Q: The target is a thioredoxin-like fold domain-containing protein from Comamonadaceae: MISHARRAICAGLLLSAAFSAGAQTSPAALPVARALPDELAAALHRGQPLVVMVSLEGCPFCRIARQSHLLPMFRDGFPIVQVDMRSAQSVRDLEGRMTTHDALVQRWRVSIAPTLLFIGPSGREVAERMEGAYQPDFYGPYLEDRLEKARLSIRHSKGKVGSFSDR

The starting minibinder is: MSKSDLEKFNKKYKEEFKKLGVVNLVRTEDDGMYILYARKEDGSRIPVAYFYYREEDLENYKDYIFDTIKRLVR

Backbone model:
């Protein structure tokens, strides 16, 4: 009996409870991209790629990918922004120039919804895009594989990311 | 994608579609998007791609289209 209590204590449950004090407000949507250089810099500061979800209004595959995968990741703090196909909304591109979401989509040559881009240092794509329809059993694992490859690419491009002591 | 582009794609991959229970691909425009459907032998249609398309070649999406059909059309 006492060993069960010790095991529970040694499992670090107190640290996990302290860690989970940050249940943030649960946004119902991904943040819409507004200033990609700033959004990318924040992601890279954390050792992560910036995930750009290119979405099309009215697309059920976009809704499923967002609801089942991207929103939970965003709520957990992963740097994700949404860019909307056919939208005239203003945004600063990766070079700092003003443009629209639709112009970015065309410049990136994205034609299919949804598409995920994995942007790393110098605004370069650091993992293979994920294009198109929801794949229920494999979308999550494929996304994790892309994120792992992107993180490795970022480390090799920038030297030791730990020099900025960011997690 | 043009209507001609879709017809060429359908002709080229006719046998591969048949193995998957697909007669051909059909395209419709819905609310400003182009929706690509796989048409099954029973006449039903399953959406397989949502395009913002002005100049894209379907060959660029061949693997995606076939992977999607394999998942959604049984």
């Amino acid at each position: 009996m006492i060993s069960h209590a010790r095991r529970a204590i040694c499992a670090g449950l107190l640290l996990s409870a302290a860690f989970s004090a940050g249940a943030q407000t649960s946004p119902a949507a991904l943040p819409v991209a507004r200033a990609l250089p700033d959004e990318l810099a924040a992601a890279l500061h954390r050792g992560q790629p910036l995930v750009v979800m290119v979405s099309l209004e009215g697309c059920p595959f976009c809704r499923i990918a967002r609801q089942s995968h991207l929103l939970p990741m965003f709520r957990d703090g992963f740097p994700i922004v949404q860019v909307d196909m056919r939208s005239a909304q203003s945004v600063r591109d990766l070079e700092g120039r003003m443009t629209t979401h639709d112009a970015l989509v065309q410049r990136w040559r994205v034609s299919i919804a949804p598409t995920l881009l994995f942007i790393g240092p110098s605004g370069r794509e650091v993992a293979e895009r994920m294009e198109g329809a929801y794949q229920p059993d494999f979308y999550g694992p494929y996304l994790e594989d892309r994120l792992e490859k992107a993180r490795l690419s970022i480390r090799h491009s920038k030297g030791k990311v730990g020099s900025f002591s960011d997690r | 994608m043009s209507k001609s582009d879709l017809e060429k794609f359908n002709k080229k991959y006719k046998e591969e579609f048949k193995k998957l229970g697909v007669v051909n691909l059909v395209r419709t425009e819905d609310d400003g998007m182009y929706i690509l459907y796989a048409r099954k032998e029973d006449g039903s249609r399953i959406p397989v791609a949502y395009f913002y398309y002005r100049e894209e070649d379907l060959e660029n999406y061949k693997d995606y289209i076939f992977d999607t059909i394999k998942r959604l059309v049984r």

Where do they meet?

A: The binder's third strand forms backbone hydrogen bonds through Y50 and Y52 to target A113 and S111, with Y50 resting on the target's C59, P60 and F61. Its second helix covers target I112, G132, A133 and Q135. All structures and outcomes here come from computation, not measurement. Each mutant is compared with the template, the best design so far.

Q: What happens with V48E, Y50M and R54M?

A: Besides Y50's contacts, V48 grazes target F61 and R54 grazes target Q106. The combination is predicted to be damaging. The mutant cannot be placed reliably; losing the Y50 ring is one possible cause.

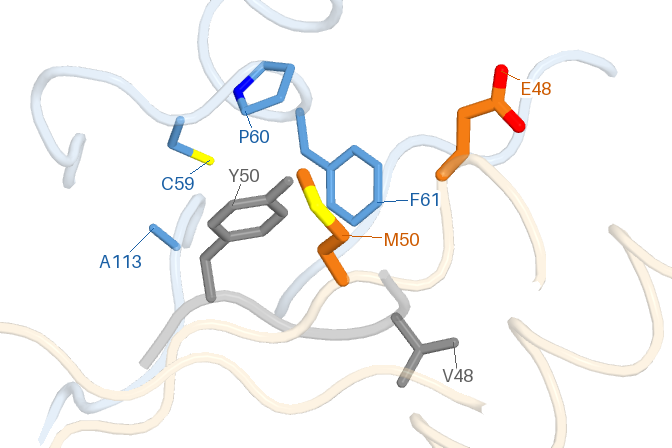
Y50M and V48E overlaid on the earlier pose near target C59, P60 and F61, with old side chains gray, new ones orange and target residues blue. The close-ups each come from a single predicted structure, whose polar contacts are dashed; the description keeps to bonds found in a majority of the models.

Q: And A49Y, E56T and R71T?

A: Strand residue A49 brushes target F61 and I112, loop residue E56 touches target S111, and helical R71 hydrogen-bonds to the target's A133 backbone. These replacements are predicted to be damaging. No dependable pose emerges to show why.

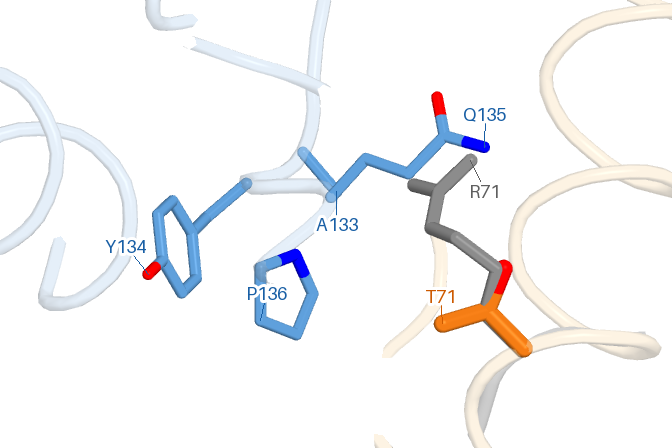
R71T overlaid on the earlier pose beside target A133 through P136.

Q: What about Y53R with N60K?

A: Y53, in a loop, leans on target S111; N60, in the second helix, has no lasting contact. The pair is predicted to be advantageous and enters the template. R53 finds no steady partner, but K60 forms a salt bridge with target E131, so charge pairing may explain the gain.

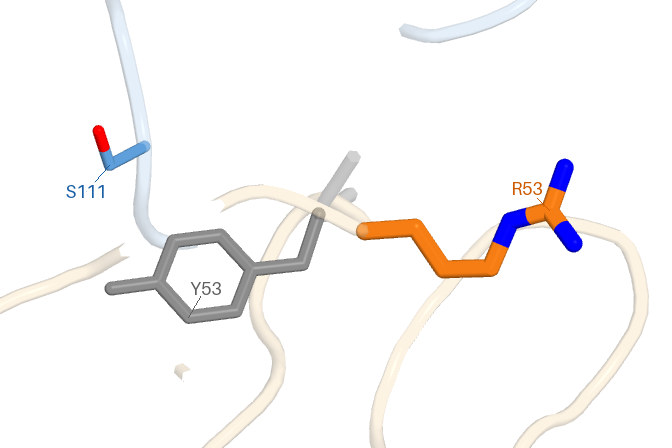
Y53R beside target S111.

Q: How does M33V fare?

A: M33, on the second strand, lies against target L56 and R86. Valine is predicted to be strongly advantageous and is kept. It touches the same residues, while binder R53 gains a salt bridge with target D102. The shorter, strand-favoring side chain may let the binder settle better.

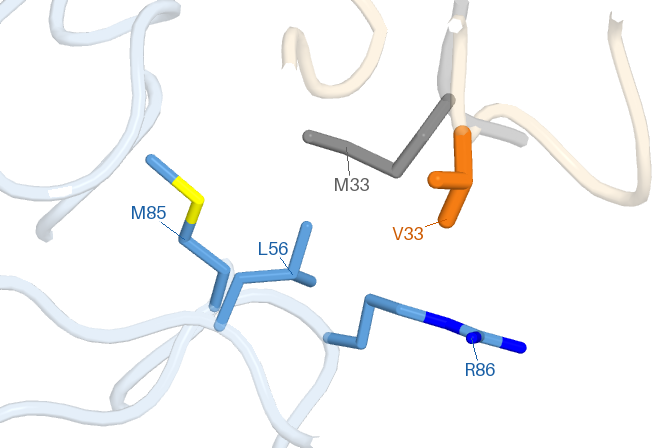
M33V near target L56, M85 and R86.

Q: And F17L?

A: F17 sits in the first helix, off the interface. The replacement is predicted to be tolerated, leaving the template unchanged. Leucine makes no steady target contact either, which probably explains the indifference.

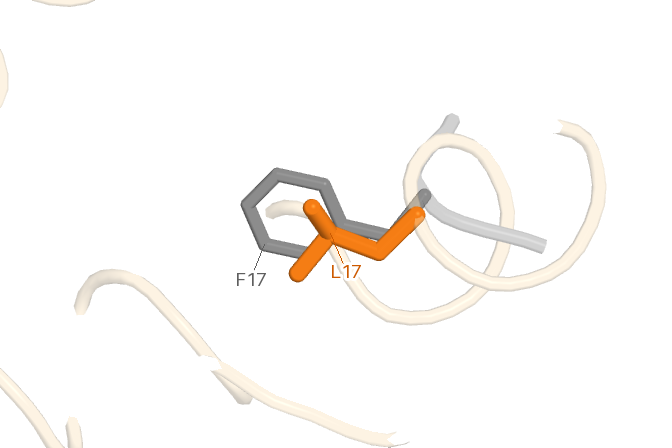
F17L, with no target residue close enough to draw.

Q: What about V33F with Y61I?

A: V33 contacts target L56 and R86, and binder Y61, in the second helix, contacts target I112. This mutant is predicted to be severely damaging. Its placement is uncertain. Phenylalanine might crowd position 33, or the ring at 61 might be missed.

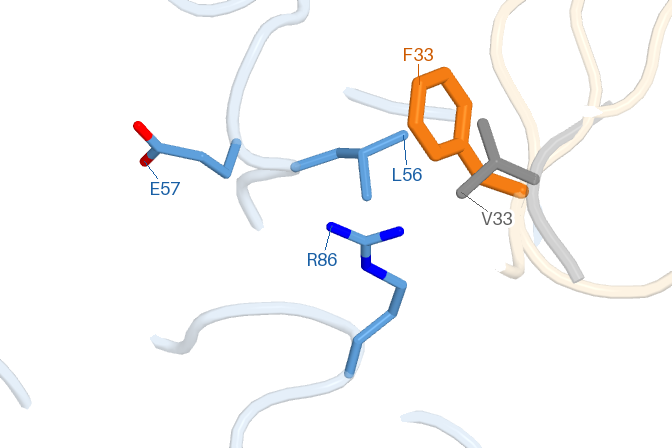
V33F near target L56, E57 and R86.

Q: What do R54S, Y64V and R71S do?

A: R54 touches target S111 and the similarly charged R109, Y64 covers target I112 and G132, and R71 meets target Q135. Together they are predicted to be advantageous, and all carry forward. V64 and S71 still reach target G132 and Q135, and binder T68 gains a hydrogen bond to the target's A133 backbone. Less charge repulsion or a closer-fitting helix could be responsible.

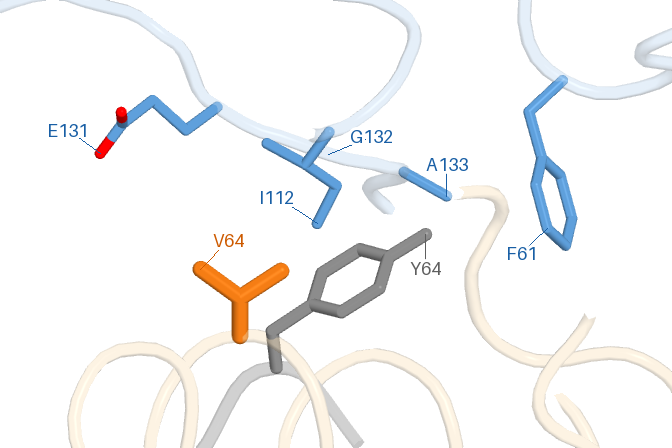
Y64V near target I112, G132 and A133.

Q: And A49L, Y50R and F51L?

A: A49 skims target F61 and I112, Y50 nestles against target L56 and C59 through F61, and F51 rests on target I112. The set is predicted to be highly damaging. The binder adopts a different pose, with R50 pairing its backbone with target A133 and Q135 instead of A113. The two rings may help hold the strand in place.

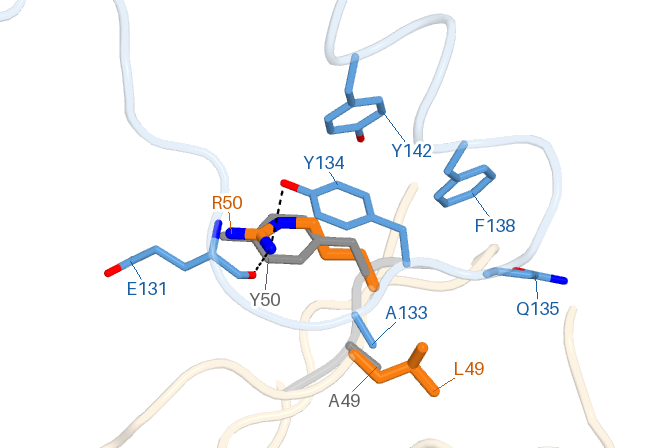
Y50R and A49L near target E131, A133, Y134 and Q135, with the old binder overlaid on the new pose.

Q: How about D31E, Y50Q and Y52Q?

A: Loop residue D31 forms a salt bridge with target R86, Y50 covers the patch around target P60, and Y52 lies on target M85 and R86. Replacing them is predicted to be very damaging. Both glutamines preserve the backbone pairing, but the salt bridges to target R86 and D102 disappear. Backbone pairing alone seems insufficient.

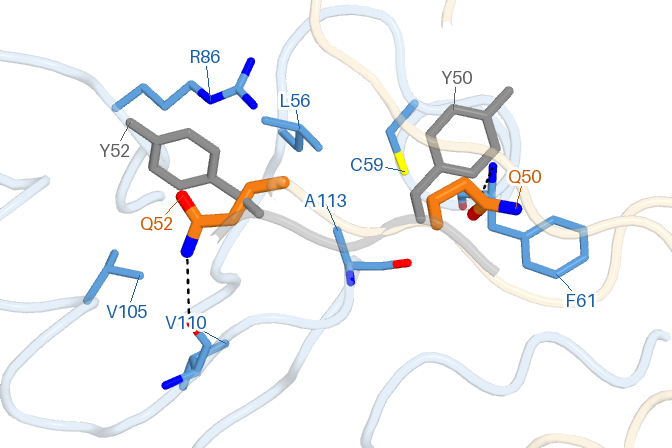
Y50Q and Y52Q among target L56, F61, R86, V110 and A113.

Q: What does Y61F do by itself?

A: Binder Y61 touches target I112 and hydrogen-bonds to target S111. Removing its hydroxyl is predicted to be tolerated; the template keeps tyrosine. Phenylalanine loses the hydrogen bond but still meets target I112, suggesting the hydroxyl is dispensable.

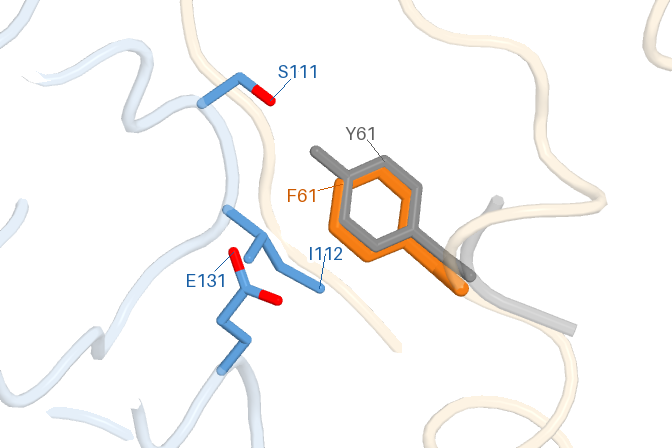
Y61F beside target S111, I112 and E131.

Q: And Y50R, F51L and V64A?

A: Y50 occupies the patch around target P60, F51 contacts target I112, and V64 contacts target G132. This mutant is predicted to be severely damaging. It has no trustworthy pose, plausibly because both strand rings are gone again, though neither loss is isolated.

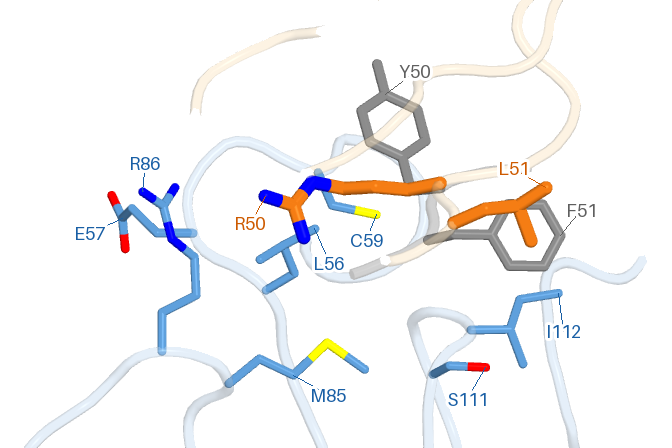
Y50R and F51L overlaid on the earlier pose near target L56, C59, S111 and I112.

Q: What about P47A, A49K and S54T?

A: All three make only glancing contacts: P47 with target F61, A49 with target F61 and I112, and S54 with target S111. The replacements are predicted to be strongly damaging. The new contacts remain faint, while binder Y61 loses its hydrogen bond and V64 leaves target G132. Lysine may suit these nonpolar surroundings poorly, but the contacts hardly explain so large a drop.

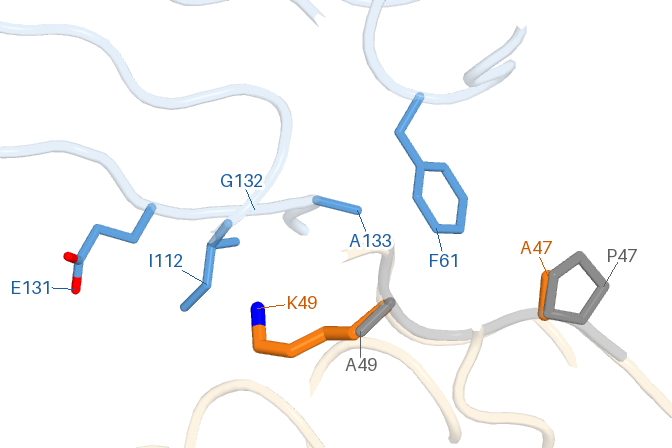
A49K and P47A near target F61, I112 and E131 through A133.

Q: How do A49L and Y61I fare?

A: A49 is just within reach of target F61 and I112, while binder Y61 engages target S111 and I112. The pair is predicted to be damaging. Both new side chains touch target I112, but V64 loses target G132. Extra bulk at 49 or the missing ring may disturb the helix.

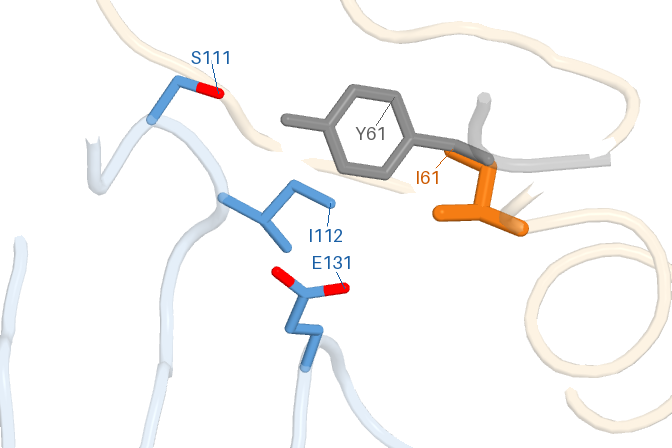
Y61I beside target S111, I112 and E131.

Q: And E41K, S54V and R74Q?

A: Of these loop residues, E41 and R74 have no steady target partner, and S54 grazes target S111. The mutant is predicted to be advantageous and becomes the template. V54 now sits against target S111, to which the R53 backbone gains a hydrogen bond as Y61 loses one. K41 and Q74 remain unengaged, so a snugger loop around V54 is plausible, though unproven.

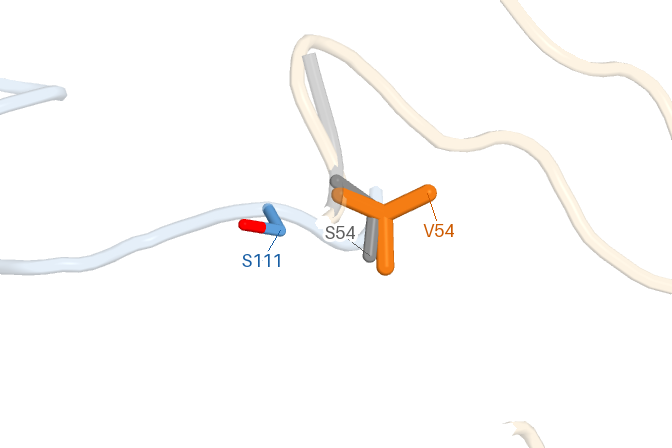
S54V beside target S111.

Q: What about Y61N with D67S?

A: Binder Y61 rests on target I112; D67, along the same helix, brushes target Y134 and Q135. Changing both is predicted to be highly damaging. S67 hydrogen-bonds to the target's Q135 backbone, but N61 scarcely reaches target I112, and the bonds from R53 and T68 to target S111 and A133 vanish. Small, polar asparagine probably covers isoleucine poorly.

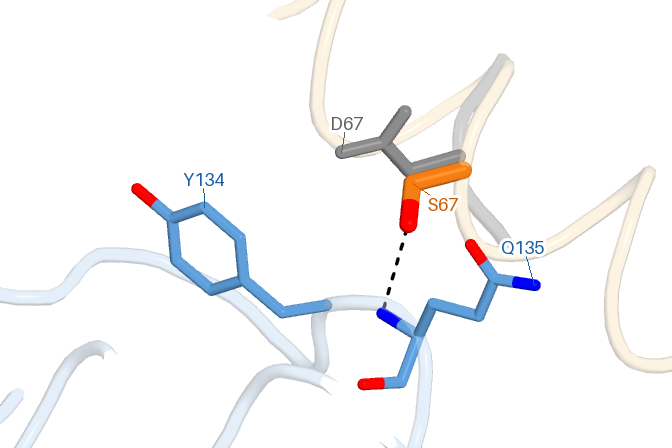
D67S near target Y134 and Q135.

Q: Which design comes out best?

A: The one carrying M33V, E41K, Y53R, R54V, N60K, Y64V, R71S and R74Q. Its interface is confidently modelled and predicted to be far better than the starting one: MSKSDLEKFNKKYKEEFKKLGVVNLVRTEDDGVYILYARKKDGSRIPVAYFYRVEEDLEKYKDVIFDTIKSLVQ

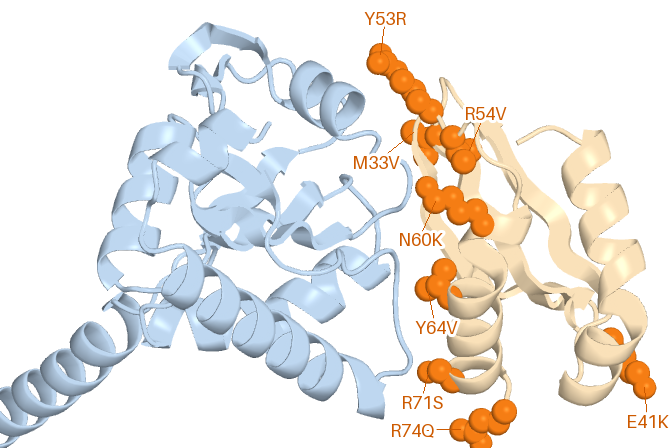
The final complex, with the target pale blue, the binder pale orange and side chains that differ from the start as orange spheres.

Q: What does this target want from a binder?

A: The predictions favor an aromatic strand, Y50, F51 and Y52, paired with the backbone of target S111 and A113. Around it they favor compact valine at 33, the only gain isolated in a single replacement, and a ring at 61 against target I112. Charges appear useful where complementary: D31 with target R86, R53 with target D102, and possibly K60 with target E131. Valines at 54 and 64 supply close contacts, T68 bonds to the target's A133 backbone, and T68 and L72 cover target F61.

They disfavor stripping the strand's rings, enlarging A49, placing bulk at 33 and using nonaromatic residues at 61. Positive charge at 54, beside target R109, may also be worth avoiding. These cautions all rest on combined replacements, so individual blame remains uncertain.